Designing a minibinder against a Rhodoferax MaoC/PaaZ domain protein

The target, a MaoC/PaaZ C-terminal domain-containing protein from Rhodoferax sp.: MMAKTTPALSLFVTERPEDLLGQIVGQSPWFRVDQERIDNFARNTNDWDHMHVDPEWCQQNSPFGKPIAFGFQTLSMLTYLLNEAIPRPDNQAYALNYGFDRVRLISPVMVDSEIRATFVLKDVARKNDKTTLNTLTTTVEVKDQVKPALIADWLIMMVRK

The starting binder, 63 residues long: MTKSEEEELREMLREDAPEDAEYLREMFDGDVDEEFFRSFLTEMSESASSEMRLWFEVILELL

Predicted starting complex, target first:
């Protein structure tokens, strides 16, 4: 059983975010990636590669034997996973996805696998009285899998009211 | 997983650990703060799922 205490509320509320450097600031619940979600991502991106959308083809021809999620699909899930991991404070005006310093797609996410994200605070820079630039080293794990699906240094601009 | 199975997995992971550690250091660029890198590995080794926890643990052993 995981520890009861999380620092997620503390990151976006605290007056001293630098005290959280190097610590986990949030961890999402598990999320199942089913075939319907994969097919929808294929539709939205016009990428219909059999590796993702054709279970019969995968069974016969893929080294994985079944469809895998898109790497960019996993990356695109990060905002949802972050929102589940770190509650939005009442005084937040908005958050901006400011980009990434690095992204590595390490291992595939098989259809029907569960993923979750864990966020470690790598850096926080105050831009003005209301704005911080937060760098979260983000690890997406796949349940029962040894190596993560991805690791990224994710930059998020937080703006307070 | 049994203790015996866990030790077998650790040994397999240790074979790759130097290369995996180098791969992770590249994520943090040439300016990686060693204190941050150690903290990251420590936090993940305590909170990741059971198999992934072992991966981070064997990498941490190299530091």
């Amino acid at each position: 059983m995981m520890a009861k205490t999380t620092p997620a509320l503390s990151l976006f509320v605290t007056e001293r975010p630098e005290d959280l450097l190097g610590q986990i600031v949030g961890q999402s619940p598990w999320f199942r990636v089913d075939q319907e979600r994969i097919d929808n991502f294929a539709r939205n991106t016009n990428d219909w590669d059999h590796m993702h959308v054709d279970p019969e083809w995968c069974q016969q021809n893929s080294p994985f034997g079944k469809p895998i999620a898109f790497g960019f699909q996993t990356l695109s899930m990060l905002t949802y996973l972050l929102n589940e991991a770190i509650p939005r404070p009442d005084n937040q005006a908005y958050a901006l996805n400011y980009g990434f310093d690095r992204v590595r797609l390490i291992s595939p996410v098989m259809v029907d696998s569960e993923i979750r994200a864990t966020f470690v605070l790598k850096d926080v820079a105050r831009k003005n009285d209301k704005t911080t630039l937060n760098t979260l080293t983000t690890t997406v794990e796949v349940k029962d899998q040894v190596k993560p699906a991805l690791i990224a240094d994710w930059l998020i601009m937080m703006v307070r009211k | 997983m049994t203790k015996s199975e866990e030790e077998e997995l650790r040994e397999m992971l240790r074979e790759d650990a130097p290369e995996d550690a180098e791969y992770l250091r590249e994520m943090f660029d040439g300016d990686v703060d060693e204190e941050f890198f150690r903290s990251f590995l420590t936090e993940m080794s305590e909170s990741a799922s059971s198999e992934m926890r072992l991966w981070f643990e064997v990498i941490l052993e190299l530091l």

The binder laid three helices against a sheet and its bordering loops. Helix 1 crossed target R102, R104 and I151, helix 2 covered target T118, V120, T137 and T139 and reached I24, and helix 3 met the target's loop from D144 to P148. All structures and outcomes here were computed, and none was confirmed by experiment.

1. The first trial changed F to E at position 36 and A to R at position 48. F36 had rested on target G22, V120 and K122, while A48 grazed R116 and E141. With these replacements, the binder was predicted to bind less tightly. No reliable pose emerged, so the cause was uncertain, though a long cation may sit poorly beside target R116.

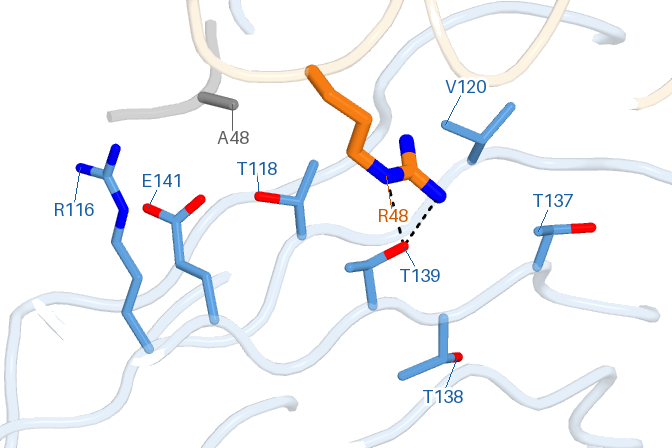
A to R at position 48 near target R116 and E141, with the old side chain gray, the new one orange and target residues blue. The close-ups each come from a single predicted structure, whose polar contacts are dashed; the discussion ignores those that don't recur across predictions.

2. Next came Y to M at position 23, F to Y at 40 and E to Q at 43. The old residues had touched target R104 and I106, V120 and T137, and Q23 and I24, respectively. The set was a predicted gain for binding and became the working design. M23 kept the same partners, Q43 retained a hydrogen bond to the target's I24 backbone, and Y40 added one to T139. A ring bearing a hydroxyl plausibly suited this threonine-rich surface, though its contribution was not isolated.

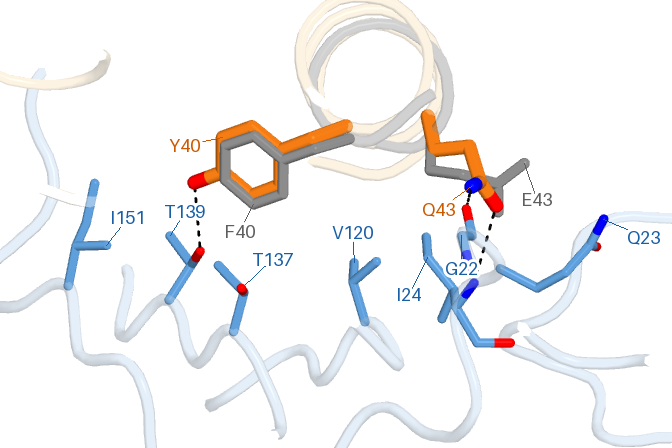
F to Y at position 40 and E to Q at 43, with target I24, V120, T137 and T139.

3. This trial changed S to A at position 47 and E to Y at 51. The S47 backbone had bonded to target R116, and E51 had lain on V146 near D144. The pair left the modelled hold tighter and was carried forward. A47 made backbone hydrogen bonds to target Q27 and R116, and Y51 spread over D144, Q145 and V146. Trading a repulsion between acids for a broad ring contact may have helped.

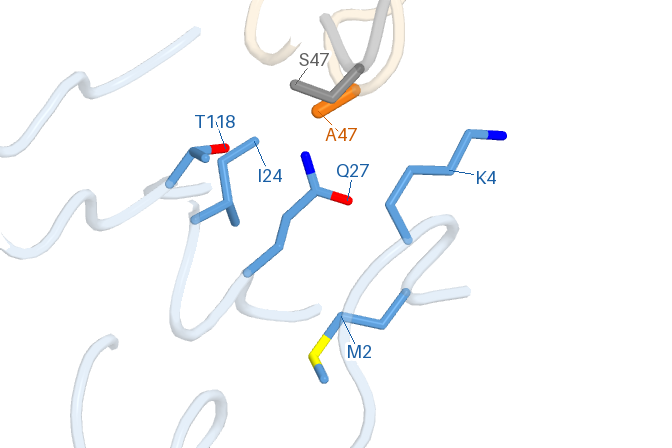
S to A at position 47, near target I24, Q27 and T118.

4. The replacements were F to L at position 36, which had touched target G22, and A to S at 47, whose backbone bonded to Q27 and R116. The binder was expected to bind far less tightly. L36 found no steady partner and binder S49 left target W30, but S47 kept both bonds. These modest changes did not explain so large an effect.

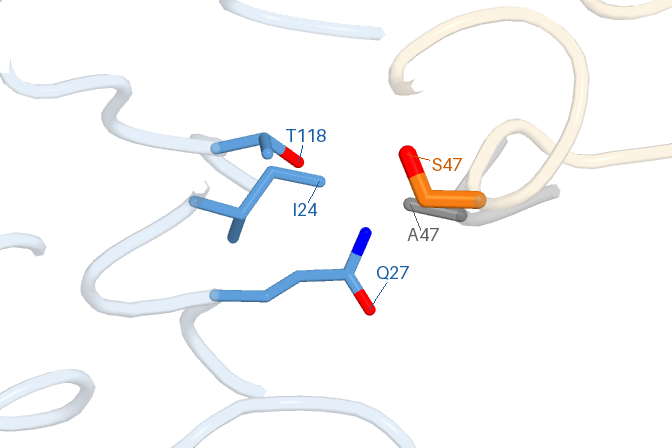
A to S at position 47, beside target I24, Q27 and T118.

5. This trial changed L to M at position 13, E to M at 26 and A to G at 48. L13 had touched target V146, E26 had paired with R104, and A48 had skimmed R116 and E141. The combination was a computed loss for binding. M13 and G48 kept their neighbors, while M26 offered only a backbone bond to target R102. The missing salt bridge or a floppier glycine loop could have been responsible.

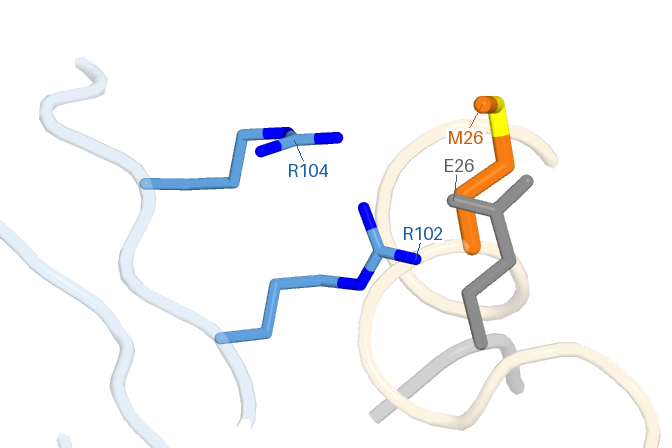
E to M at position 26, with target R102 and R104.

6. Here the replacements were M to F at position 27 and Q to M at 43. M27 had nestled against target R102 and I151 to D153, and Q43 had bonded to the backbone at G22 and I24. The predicted hold was far looser. The binder could not be placed with confidence. A rigid ring may have fitted badly at 27, and methionine lacks glutamine's hydrogen-bonding amide.

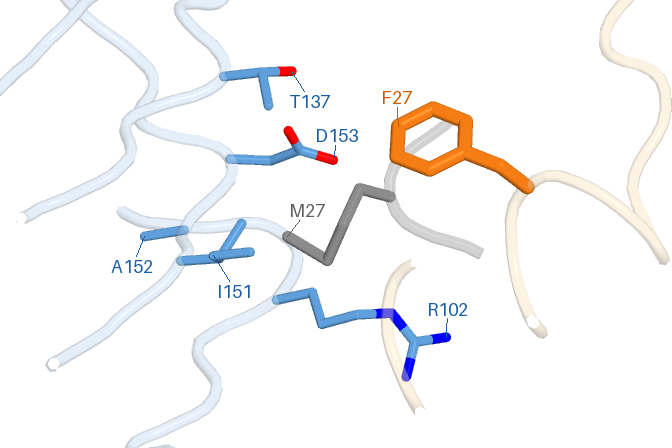
M to F at position 27, overlaid on the earlier pose, with target R102, I151, A152 and D153.

7. The trial changed Y to Q at position 40, which had covered target V120, and M to Q at 44, which had touched I24, T118 and T139. The modelled binder bound much less tightly. Q40 reached target G22 and V120, and Q44 touched V120 and hydrogen-bonded to T139. Two polar amides probably covered the sheet less well than a ring and a methionine.

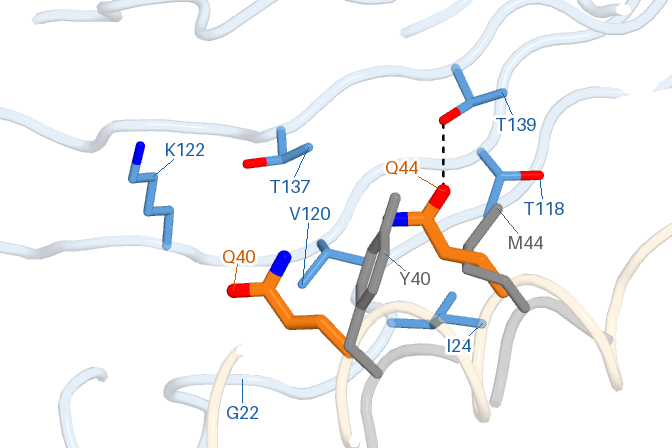
Y to Q at position 40 and M to Q at 44, over target T118, V120 and T139.

8. Next were F to S at position 36, M to Q at 44 and M to Q at 52. F36 had touched target G22; M44, I24, T118 and T139; and M52, T139, E141, V146 and P148. The set was predicted to be roughly binding-neutral and was not kept. S36 lost contact, Q44 bonded to target T139, and Q52 retained E141 and P148. Since Q44 was tolerated here, losing Y40 looked the likelier cause in trial 7.

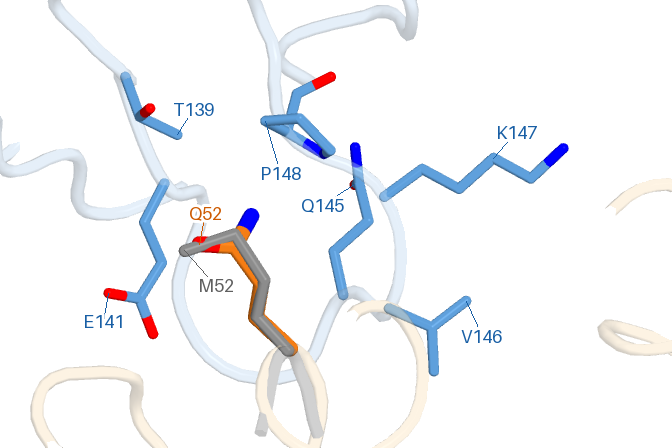
M to Q at position 52, near target E141, V146 and P148.

9. This trial changed S to G at position 49 and M to L at 52. S49 had touched target W30 and bonded to E141 through both side chain and backbone, while M52 had spanned T139, E141, V146 and P148. The pair left the computed hold tighter and joined the working design. G49 kept just the backbone bond, and L52 settled against target E141, K147 and P148. Glycine may have eased the turn, or leucine may have fitted the target's loop more snugly.

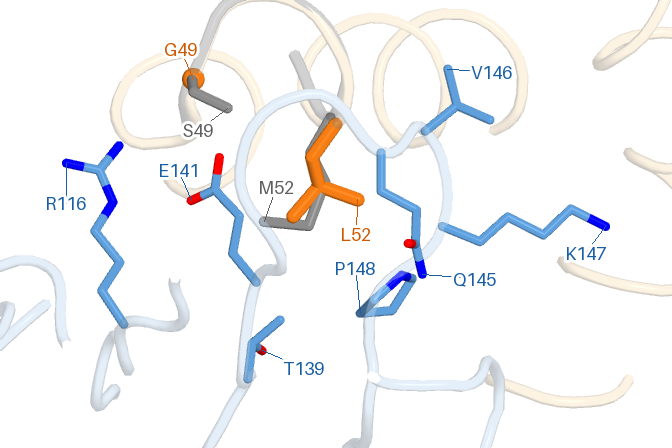
S to G at position 49 and M to L at 52, with target E141, K147 and P148.

10. The replacements were F to S at position 36, then on target V120 and K122, and M to F at 44, on T118 and T139. The binder was predicted to bind far less tightly. S36 made no lasting contact, F44 spread onto target V120 and T137, and the pose shifted, taking binder Y40 off T137. Because S36 had been tolerated earlier, crowding by the new ring seemed more likely.

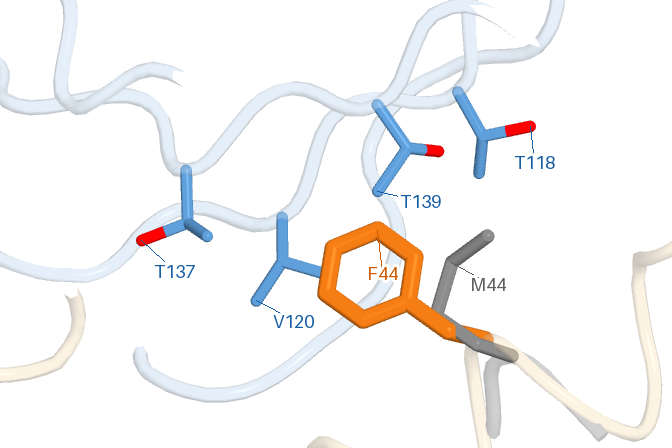
M to F at position 44, over target T118, V120, T137 and T139.

11. This trial changed Q to L at position 43 and M to Y at 44. Q43 had bonded to the target's G22 and I24 backbone, and M44 had covered T118 and T139. This was a large predicted loss for binding. Y44 touched more of the sheet and bonded to the target's T137 backbone, but L43 made no hydrogen bonds and binder A47 lost its bond to R116. The added contact apparently did not repay the lost anchoring.

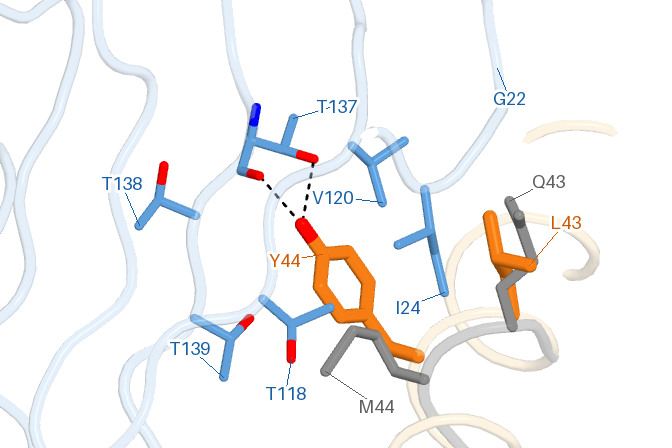
Q to L at position 43 and M to Y at 44, with target I24, T118, T137 and T139.

12. Next came Y to R at position 51, which had lain along target D144 to V146, and F to L at 56, which had brushed T139. The expected hold was looser. R51 kept the same neighbors without forming a salt bridge, and L56 lost contact. Binder L9, L13 and D16 also let go of target V146 or K147, suggesting that one or both rings had helped seat the helices.

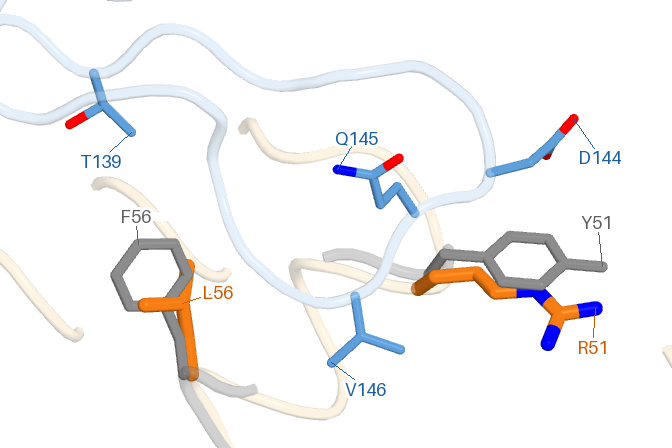
Y to R at position 51 and F to L at 56, with target T139, D144, Q145 and V146.

13. The trial changed M to I at position 27, F to Y at 28 and D to T at 33. M27 had touched target R102, I151 and A152, F28 had touched T137, and D33 had no steady partner. The binder was modelled as binding less tightly. I27 exchanged target A152 for R104 and bonded through its backbone to K122, Y28 touched K122 and bonded to T137, and T33 stayed clear. The contacts offered no clear explanation.

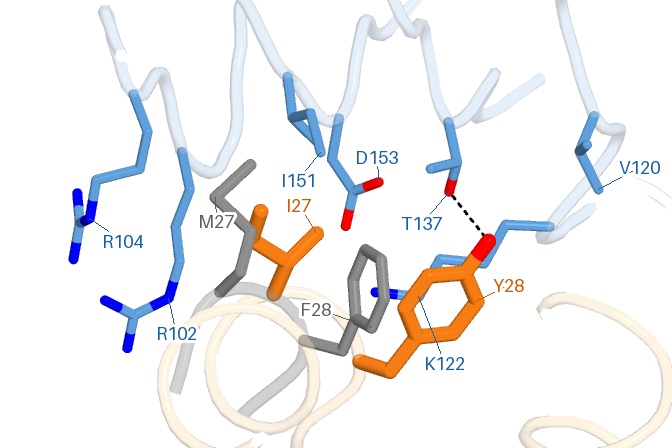
M to I at position 27 and F to Y at 28, with target R102, K122, T137 and I151.

14. The replacements were F to H at position 28, on target T137, and D to E at 29, which had formed a salt bridge with R102. The pair was a large computed loss for binding. H28 still met target T137, but E29 only grazed R102. The longer acid may have misplaced its charge, and histidine offered a less hydrophobic face.

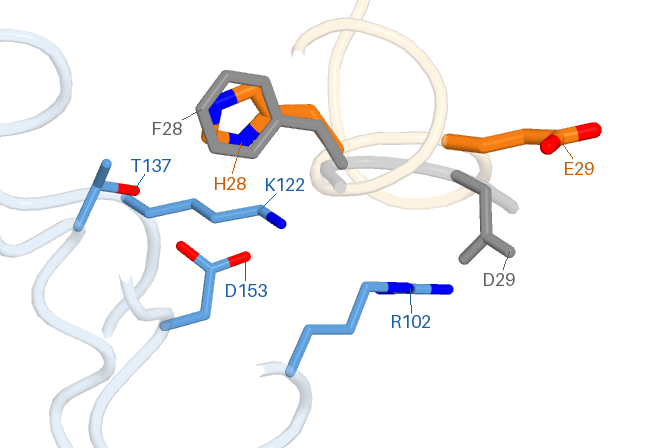
F to H at position 28 and D to E at 29, near target R102 and T137.

15. This trial changed F to E at position 28, on target T137, and A to Y at 48, at the edge of R116 and E141. The predicted hold was much looser. No dependable pose was found. Burying an acid at 28 or forcing a ring into the turn at 48 could each have been costly.

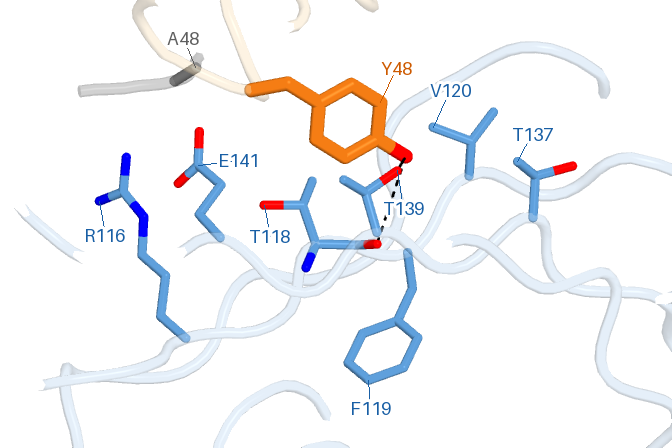
A to Y at position 48, near target R116, T139 and E141.

16. Next were E to D at position 26, whose backbone bonded to target R102, and F to E at 36, on V120 and K122. The binder was expected to bind about as tightly, and the working design stayed unchanged. D26 kept the backbone bond, while E36 made no steady contact. Binder D29 gained a salt bridge to target K122, perhaps offsetting F28 leaving T137. Tolerance of E36 here cast suspicion on R48 in trial 1.

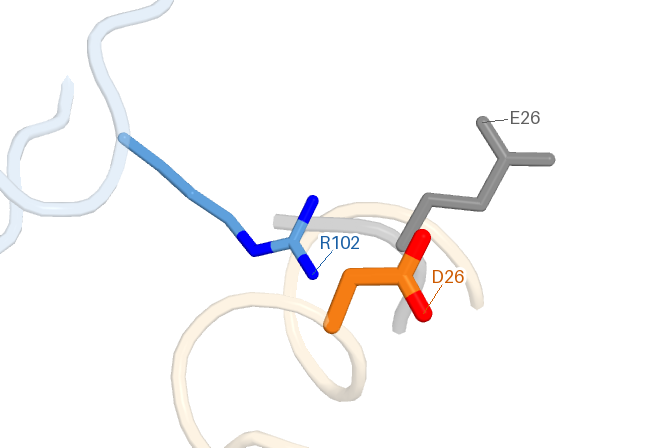
E to D at position 26, beside target R102.

17. The trial changed M to Q at position 27, M to Y at 44 and W to E at 55. These had covered target R102, I151 and A152; T118 and T139; and K147, P148 and I151, respectively. The set was a large predicted loss for binding. Docking was too uncertain to assign contacts, probably because a hydrophobic contact on every helix had been disturbed at once.

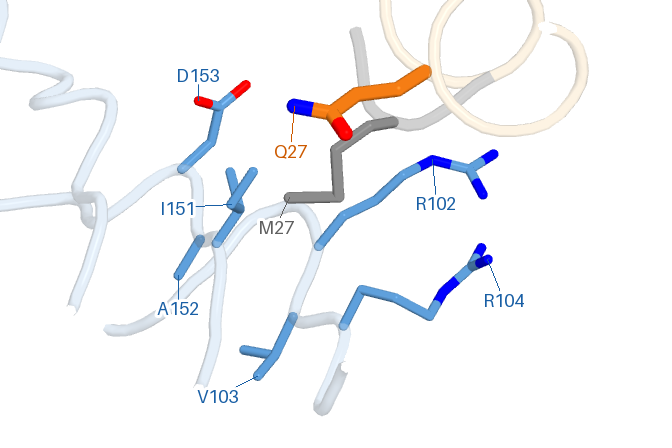
M to Q at position 27, overlaid on the earlier pose, with target R102, I151 and A152.

18. This trial changed D to M at position 16, Y to L at 51 and L to D at 52. D16 had paired with target K147, Y51 had covered D144 to V146, and L52 had touched E141, K147 and P148. The modelled hold was far looser. M16 lost the salt bridge, L51 no longer reached target Q145, and D52 sat close to E141. Lost attraction and new repulsion likely acted together.

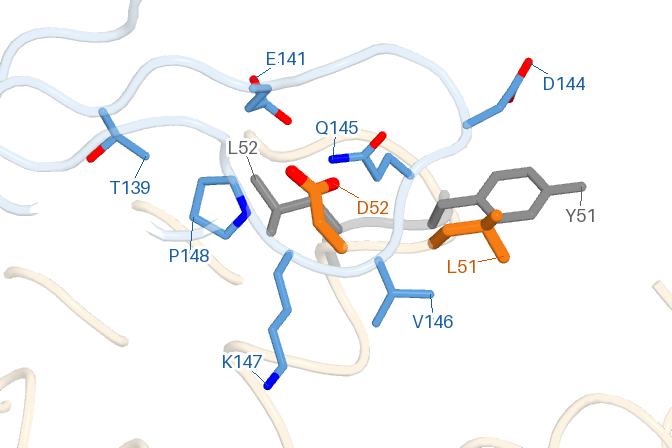
Y to L at position 51 and L to D at 52, with target E141, Q145, V146 and K147.

The best design carried the replacements from trials 2, 3 and 9. It had a confidently modelled interface and was predicted to bind far better than the start.

Its sequence: MTKSEEEELREMLREDAPEDAEMLREMFDGDVDEEFFRSYLTQMSEAAGSYLRLWFEVILELL

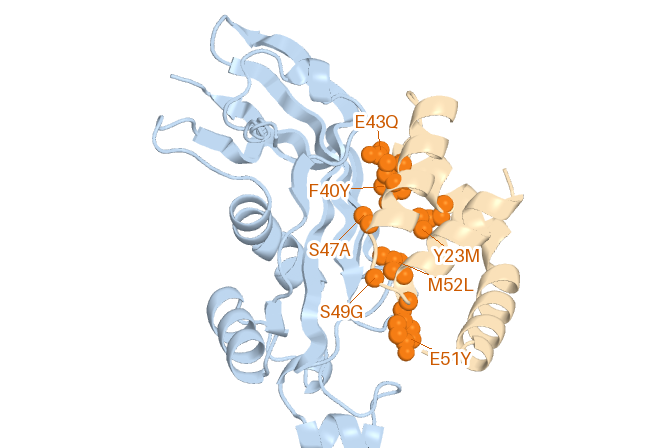
The final complex, with the target pale blue, the binder pale orange and side chains that differ from the start as orange spheres.

Since replacements always came in groups, individual preferences remained inferences. Over the target's sheet, the predictions favored methionine at binder position 27, phenylalanine at 28, tyrosine at 40 and a flexible, nonaromatic residue at 44. They favored glutamine at 43 to bond to the target's backbone, and small residues at 47 to 49, with alanine at 48. Against the target's D144 to P148 loop, they favored Y51, L52 and W55, with binder acids at 16 and 20 facing K147 and aspartate at 29 facing R102. Position 36 sometimes tolerated polar residues. The predictions argued against rings at 27 and 44, bulk at 48, polar residues at 28, and acids at 51 or 52 beside the target's own D144 and E141.